# Designing a nanobody against a Pseudomonadota N-acetyltransferase

The target was an N-acetyltransferase from Pseudomonadota, possibly one domain of a larger protein, and the binder was a 113-residue nanobody.

Target sequence: MQANRITLSAYDRDDVVATISIGLDSRSGLFVDALFSEELKSMRGPNRRVCEFTRLAIDEALRSKPVIAALFHTAYIHAHRIRGCTDLVVEVNPRHVKFYERMLGFHPFGSVREDPRVQAPATLLHLDLRHAEAQIAKYGGNLEHAARIRSLYPFFFSPREESGIELRLRAFD

Starting nanobody: QVQLQESGGGLVQAGGSLRLSCAASGNTDLTNYAGWYRQAPGKEREFVAAIIDSGITVYADSVKGRFTISRDNAKNTVYLQMNSLKPEDTAVYYCASGGPQYWGQGTQVTVSS

Predicted structure:
């Protein structure tokens, strides 16, 4: 009914060069329920608001830590700061697990399963959005530590920038 | 660098039980996320079980009903109770926290038939 799925797009002139989609949990469930409904069932409790990020795509010529961080942080602001989500999940091919773990702090939440739609393995990863909040508060916009921290969080918006973006998104929500 | 210390492994006959422990030291914190993984010779490290902040647990399909993860926040320790052990459970078992993490030495579990 109301948009439980929101797609954010980044443009270069008239061309879409990066996307990410946000799915908010509802009675219709999440896309990840197709393979991981049992894991999601255990996560769905009182005071838990689950969301998923899907369809992350970035033009290879523009793929960089700042671009990935900006896209993820903007999606995070919508999901966590505005819509009050507590838990974020992604479904990824196992070859991407180390990236999500190291760069964003995701962790596996269940076994690897075969996705018959694409005949490829998939795994569910979980991020506590309070962890993301703490990382943004500590490192966001603090590029002096970027090489040492070895995560994306130094490339996230500063807390001041985050507050400004949140206010704008709320005004148009 | 060892900020997580696994213990409790050993040799056990099929059908037996073991309890693994993972103690965190220093600034390592197991309250937000703690997980168990295992690696058999010649195989990739695989997920076994996890427990998150609210006490919600998840298990790999191969261990559901036989293994139980638990946590004692006062001791900064996570446990894996392994029952009805099978030879397929033979592996080095590792724990992981929710923060930046290195894999330690792990603890060897060997299940004989």
């Amino acid at each position: 009914m109301q948009a439980n799925r929101i797609t954010l797009s980044a443009y270069d002139r008239d061309d879409v060069v990066a996307t990410i989609s946000i799915g908010l949990d509802s009675r219709s469930g999440l896309f990840v329920d197709a393979l991981f409904s049992e894991e999601l069932k255990s996560m769905r409790g009182p005071n838990r608001r689950v969301c998923e990020f899907t369809r992350l795509a970035i033009d290879e010529a523009l793929r960089s830590k700042p671009v990935i961080a900006a896209l993820f942080h903007t999606a995070y602001i919508h999901a966590h700061r505005i819509r009050g989500c507590t838990d974020l999940v992604v479904e990824v091919n196992p070859r991407h697990v180390k990236f999500y773990e190291r760069m964003l702090g995701f962790h596996p939440f269940g076994s690897v399963r075969e996705d018959p739609r694409v005949q490829a393995p998939a795994t569910l990863l979980h991020l506590d959005l309070r962890h993301a909040e703490a990382q943004i508060a500590k490192y966001g916009g603090n590029l002096e530590h970027a090489a040492r921290i070895r995560s994306l969080y130094p490339f996230f918006f500063s807390p001041r920038e985050e507050s400004g973006i949140e206010l704008r998104l709320r005004a148009f929500d | 660098q060892v900020q997580l210390q696994e213990s409790g492994g050993g040799l056990v006959q099929a059908g037996g039980s073991l309890r693994l422990s993972c103690a965190a030291s220093g600034n390592t914190d197991l309250t937000n996320y703690a997980g168990w993984y295992r690696q058999a010779p010649g195989k990739e490290r695989e997920f076994v079980a996890a427990i998150i902040d609210s006490g919600i647990t998840v298990y790999a399909d191969s261990v559901k009903g036989r293994f139980t993860i638990s946590r004692d926040n006062a001791k900064n320790t996570v446990y894996l109770q392994m029952n009805s052990l099978k030879p397929e459970d033979t592996a080095v078992y590792y724990c992981a926290s929710g923060g930046p993490q290195y894999w330690g030495q792990g603890t060897q579990v060997t299940v004989s038939s």

The site on the target combined a loop running from H107 to S111 with nearby helical residues (S42, M43), strand residues (R113, H126, D128) and R48 in another loop. The nanobody met it through CDR1, CDR2 and part of its framework, numbered here sequentially rather than by an antibody scheme.

All structures and outcomes were computed from models of the interface, and none was measured. Each step mutated the nanobody and was compared with the current lead, initially the starting design.

## 1. Y33->N

Y33, in CDR1, lay against the target's H107 and hydrogen-bonded to the backbone of P108. Predicted binding was reduced, and the model could not place the variant reliably. Asparagine probably offered too little surface to replace the ring.

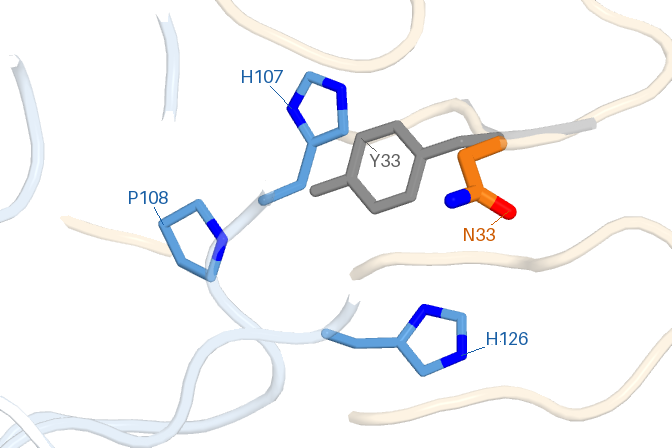
Y33->N laid onto the earlier pose, with the old side chain gray, the new one orange and target residues H107, P108 and H126 blue. Dashes in these pictures mark polar contacts in a single prediction; some don't hold up in repeat predictions, and the text doesn't count them.

## 2. T57->S + V58->R + G98->S

In CDR2, T57 grazed the target's S42 and V58 rested on its F109, while G98 in CDR3 brushed its H107. Together the mutations reduced predicted binding. No dependable pose emerged, and no single mutation could be blamed.

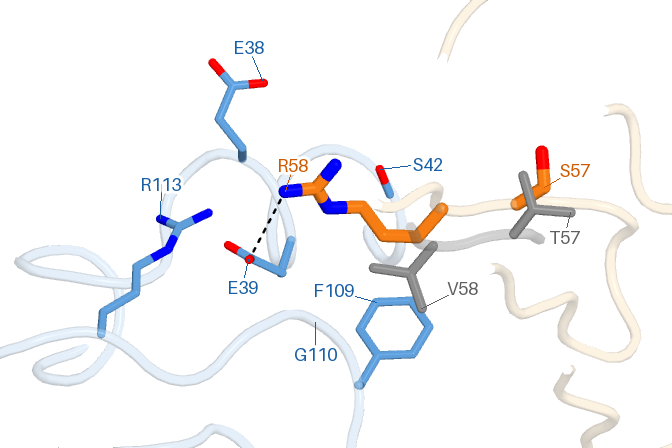
V58->R and T57->S near target residues E39, S42 and F109.

## 3. Y33->S

Serine kept a hydroxyl but removed the ring that met the target's H107 and P108. Predicted binding was again reduced, with the pose uncertain. So short a side chain presumably could not fill the tyrosine's space.

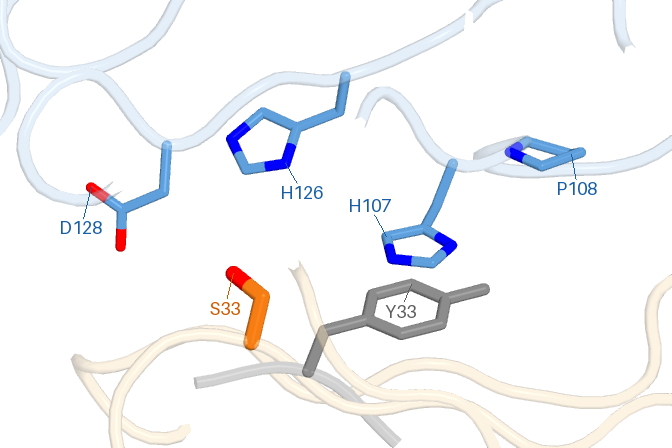
Y33->S beside target residues H107 and P108.

## 4. V58->A

This mutation trimmed the valine resting on the target's F109. Predicted binding improved greatly, and the variant became the current lead.

Alanine still touched F109, and the binder's A50 joined it. The binder's D53 gained a salt bridge to target R48, and T57 a backbone hydrogen bond to target S42. The smaller side chain may have let CDR2 settle closer.

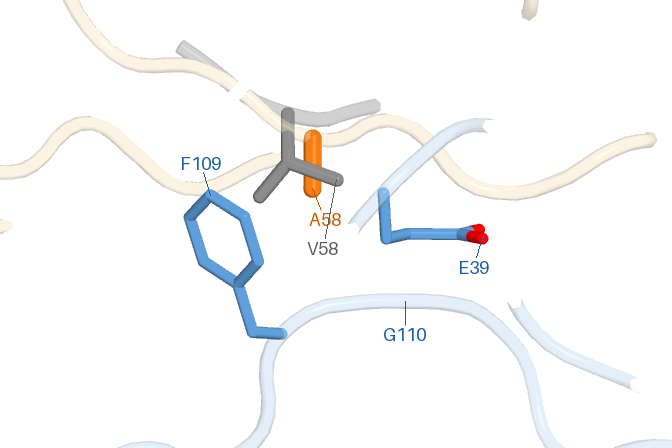
V58->A beside target residues E39, F109 and G110.

## 5. D53->T

D53, in CDR2, formed salt bridges with the target's R48 and R130 but sat near the like-charged D128. Threonine reduced predicted binding. It hydrogen-bonded to D128, while the binder's I56 lost contact with R48. In this background, relieving repulsion apparently did not repay the lost salt bridges.

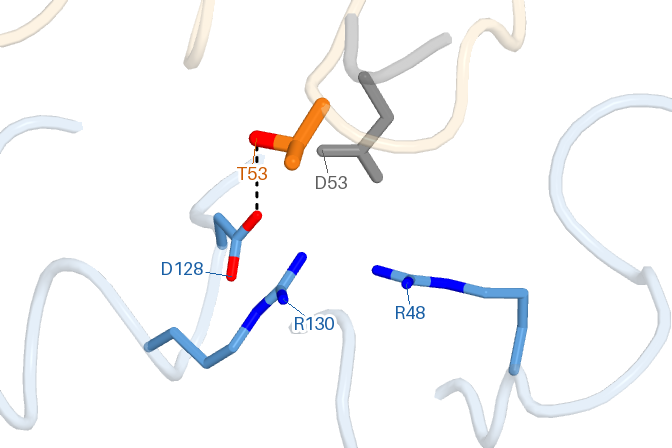
D53->T among target residues R48, D128 and R130.

## 6. D53->W

The same aspartate, paired with the target's R48 and R130, became tryptophan. Predicted binding was reduced. The ring lay against R130, but the binder's A50, I56 and T57 lost their contacts with target F109, R48 and S42, respectively. Its bulk probably displaced CDR2.

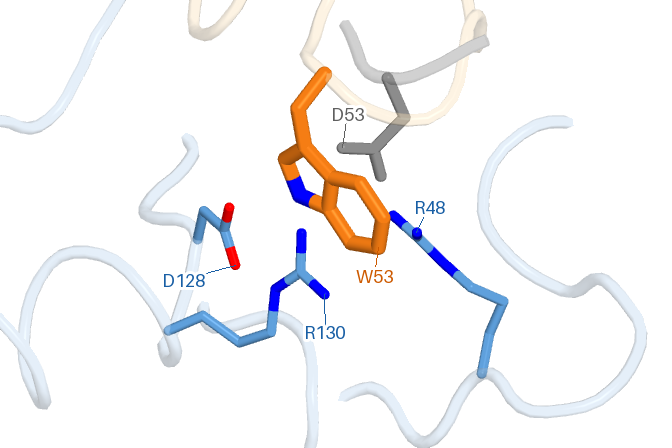
D53->W among target residues R48, D128 and R130.

## 7. S54->D

S54, in CDR2, had no lasting contact with the target. Aspartate brought a large improvement in predicted binding and was carried forward. It made no lasting contact either, although the binder's framework Y37 now reached target P108. The contacts did not explain a gain this large.

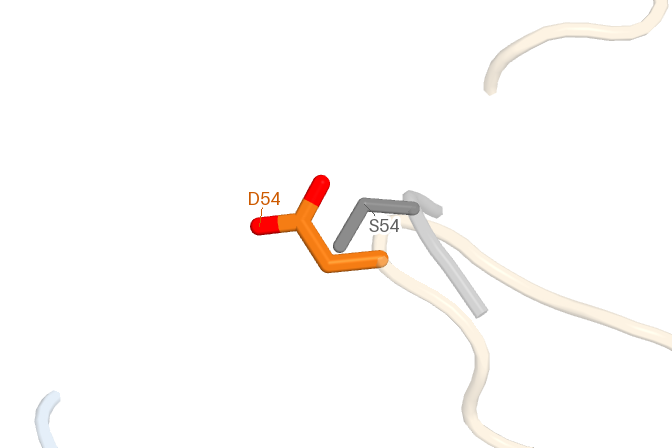
S54->D, with no target residue near enough to draw.

## 8. Y33->N

Asparagine was tried again, now alongside A58 and D54, with Y33 still meeting the target's H107 and P108. Predicted binding was sharply reduced, and no reliable pose was found. The gains in CDR2 evidently could not substitute for the tyrosine.

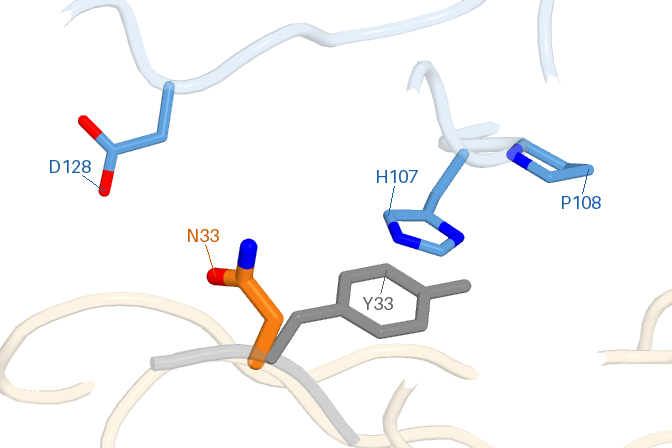
Y33->N laid onto the earlier pose, near target residues H107 and P108.

## 9. G98->R

G98 only skimmed the target's H107. With arginine, predicted binding was essentially unchanged, so the current lead stayed. The long side chain reached target H131, while the binder's Y33 lost its hydrogen bond to P108. The two effects may have cancelled, or both been minor.

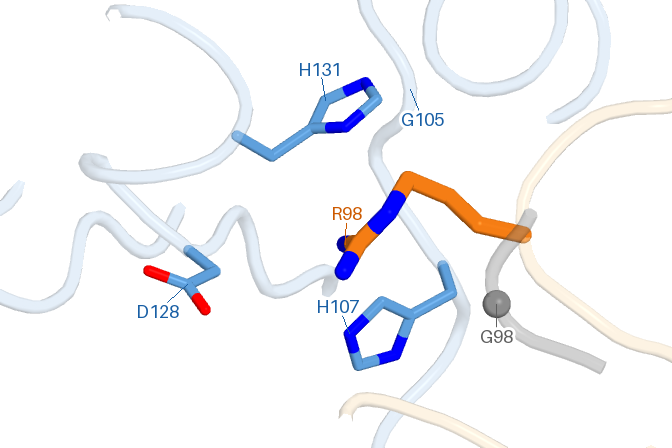
G98->R near target residues H107 and H131.

## 10. D53->T + A58->I + Q101->D

D53 bridged to the target's R48 and R130, A58 touched its F109, and Q101 in CDR3 grazed its E101 and H107. The combination greatly reduced predicted binding.

T53 hydrogen-bonded to target R48, D54 formed a salt bridge with it, and D101 paired with target R102 and R150. I58 spread across target E39, F109 and G110, but the binder's A50 and I56 lost F109, and Y33 lost its hydrogen bond. Crowding at 58 would fit step 4, though it was not isolated here.

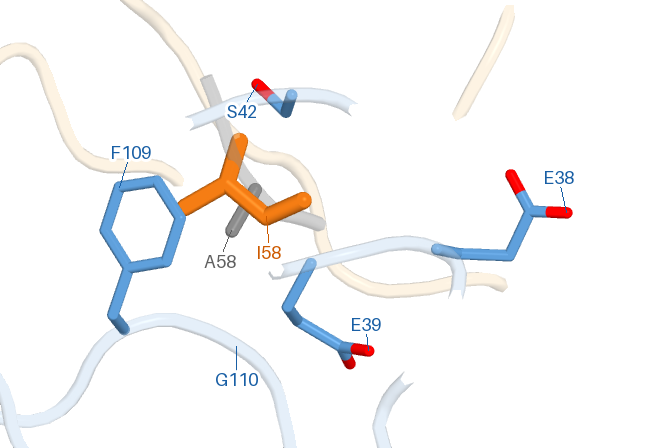
A58->I beside target residues E39, F109 and G110.

## 11. Y33->L + I52->S + D53->W

Y33 met the target's H107 and P108, I52 in CDR2 lay on its F109 and H126, and D53 paired with its R48 and R130. Predicted binding was heavily reduced.

The nanobody adopted a different pose, with L33 on target M43, R48 and F109, S52 on S42, and W53 on G45 and P46. Changing three contact residues at once probably removed what held the original orientation.

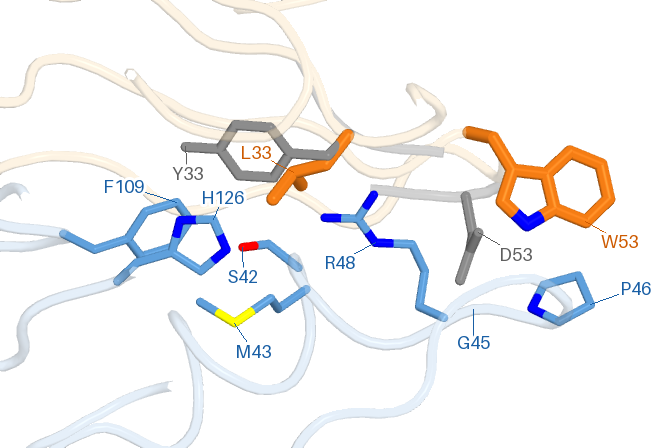
Y33->L and D53->W, with the old binder laid onto the new pose, near target residues M43, G45, P46, R48 and F109.

## 12. T28->I + T31->S + D53->T

T28 and T31, in CDR1, made no persistent target contact. D53 bridged to the target's R48 and R130 but lay near its acidic D87 and D128. Predicted binding improved, and all three mutations entered the current lead.

I28 and S31 made no persistent contact either, and Y33 lost its hydrogen bond to target P108. T53 hydrogen-bonded to target R48, and D54 gained a salt bridge to it. Unlike in step 5, a neighboring aspartate could take over that pairing, a possible explanation that this combination alone could not establish.

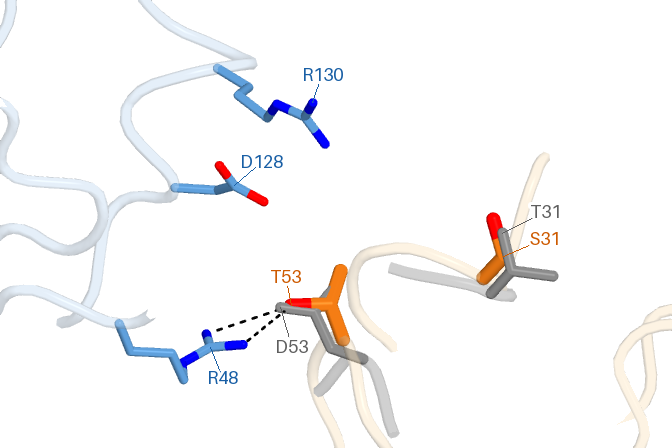
D53->T and T31->S, with target residues R48, D128 and R130.

## 13. Y33->K

Y33 now only packed against the target's H107. Lysine reduced predicted binding, despite keeping that contact. A flexible, charged chain probably covered the histidine less well than a flat ring.

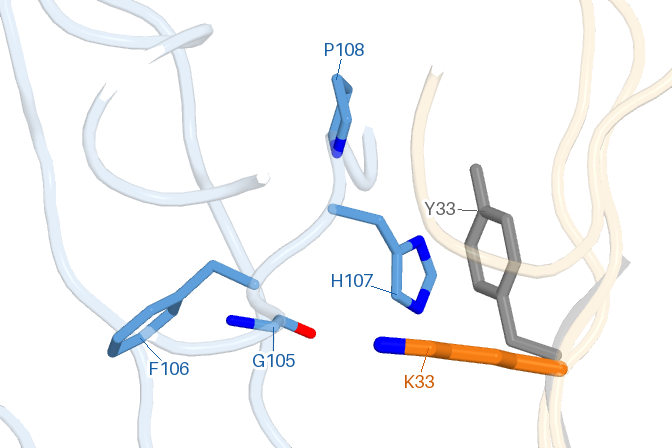
Y33->K beside target residues H107 and P108.

## 14. T53->D

This reversal replaced the threonine hydrogen-bonded to the target's R48, leaving I28 and S31 in place. Predicted binding was reduced.

D53 regained its salt bridges to target R48 and R130, and Y33 its hydrogen bond. However, D53 again lay near target D128, and D54 lost R48. Threonine was thus favored in this background, probably because it avoided repulsion and left R48 available to D54.

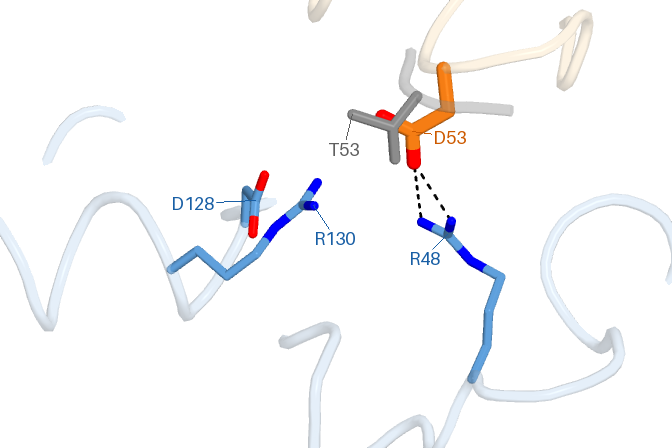
T53->D among target residues R48, D128 and R130.

## 15. I56->V

I56, in CDR2, nestled against the target's S42, M43, R48 and F109. Valine left predicted binding about unchanged and was not kept. It retained only S42 and F109, while T53 added a backbone hydrogen bond to R48, perhaps offsetting the lost packing.

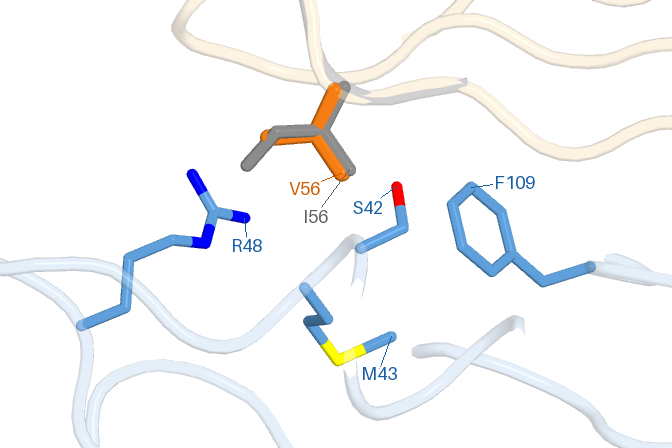
I56->V among target residues S42, M43, R48 and F109.

## 16. I52->V

I52 lay across the target's F109 and H126. Shortening it reduced predicted binding. Valine touched both, but the binder's I56 lost F109, suggesting that the extra carbon helped hold this hydrophobic cluster together.

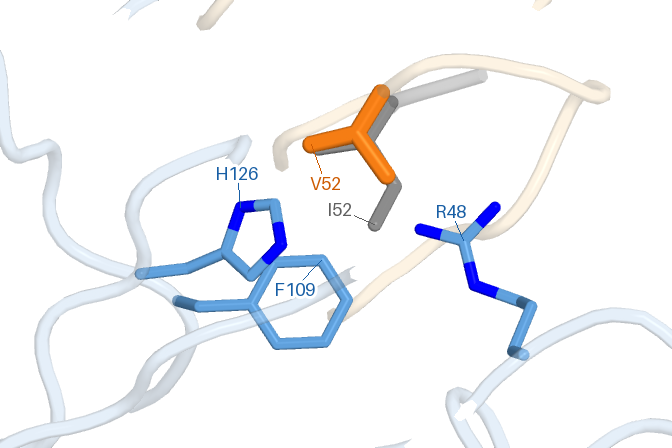
I52->V near target residues F109 and H126.

## 17. Y33->I + I56->D + Y59->T

Y33 rested on the target's H107, I56 covered its S42, M43, R48 and F109, and Y59 in CDR2 lightly touched its E39 and S111. Predicted binding was greatly reduced, with no trustworthy pose. Losing the ring at 33 and placing a charge against a largely nonpolar patch were both plausible causes.

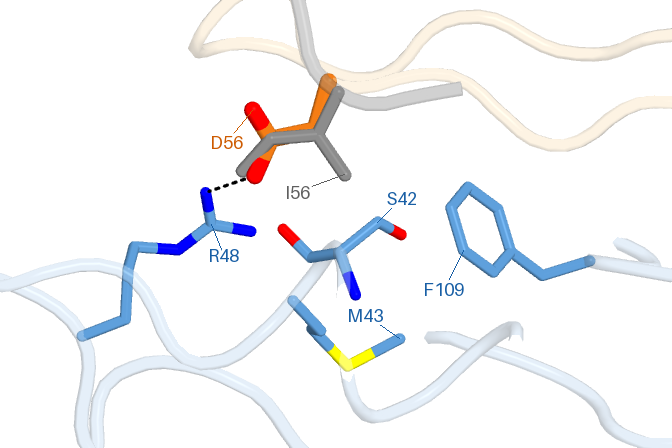
I56->D among target residues S42, M43, R48 and F109.

## The resulting design

The best design came from step 12 and carried T28->I + T31->S + D53->T + S54->D + V58->A. Its predicted binding was greatly improved over the start, and its interface was modelled with confidence.

Final nanobody: QVQLQESGGGLVQAGGSLRLSCAASGNIDLSNYAGWYRQAPGKEREFVAAIITDGITAYADSVKGRFTISRDNAKNTVYLQMNSLKPEDTAVYYCASGGPQYWGQGTQVTVSS

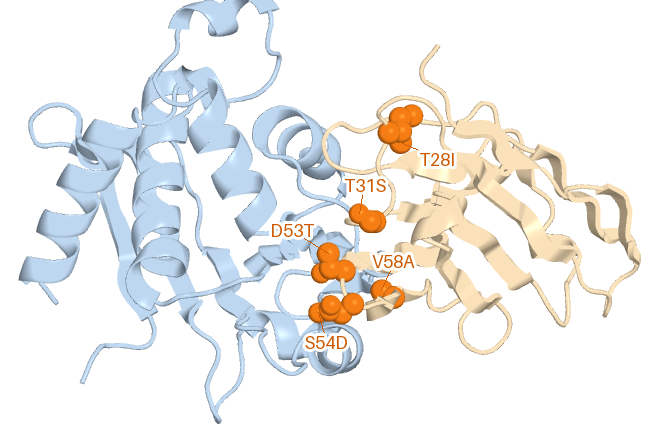
The final complex, with the target pale blue, the binder pale orange and side chains that differ from the start as orange spheres.

## What this target wants

The predictions favored close nonpolar packing around the target's F109, supplied by the binder's F47, A50, I52, I56 and A58. Position 58 did best small and 52 preferred isoleucine to valine, while 56 tolerated either. Against the target's H107, tyrosine at 33 beat every replacement tried, although its hydrogen bond appeared dispensable.

At the target's R48, the models favored neutral T53 beside acidic D54, with threonine helping only once that aspartate was present. Framework contacts completed the interface but were never varied: Y37 on target P108, D61 with target S111 and R113, and K64 with target E38.

The predictions argued against losing the ring at 33, adding bulk at 53 or 58, shortening 52, and placing acids at both 53 and 54.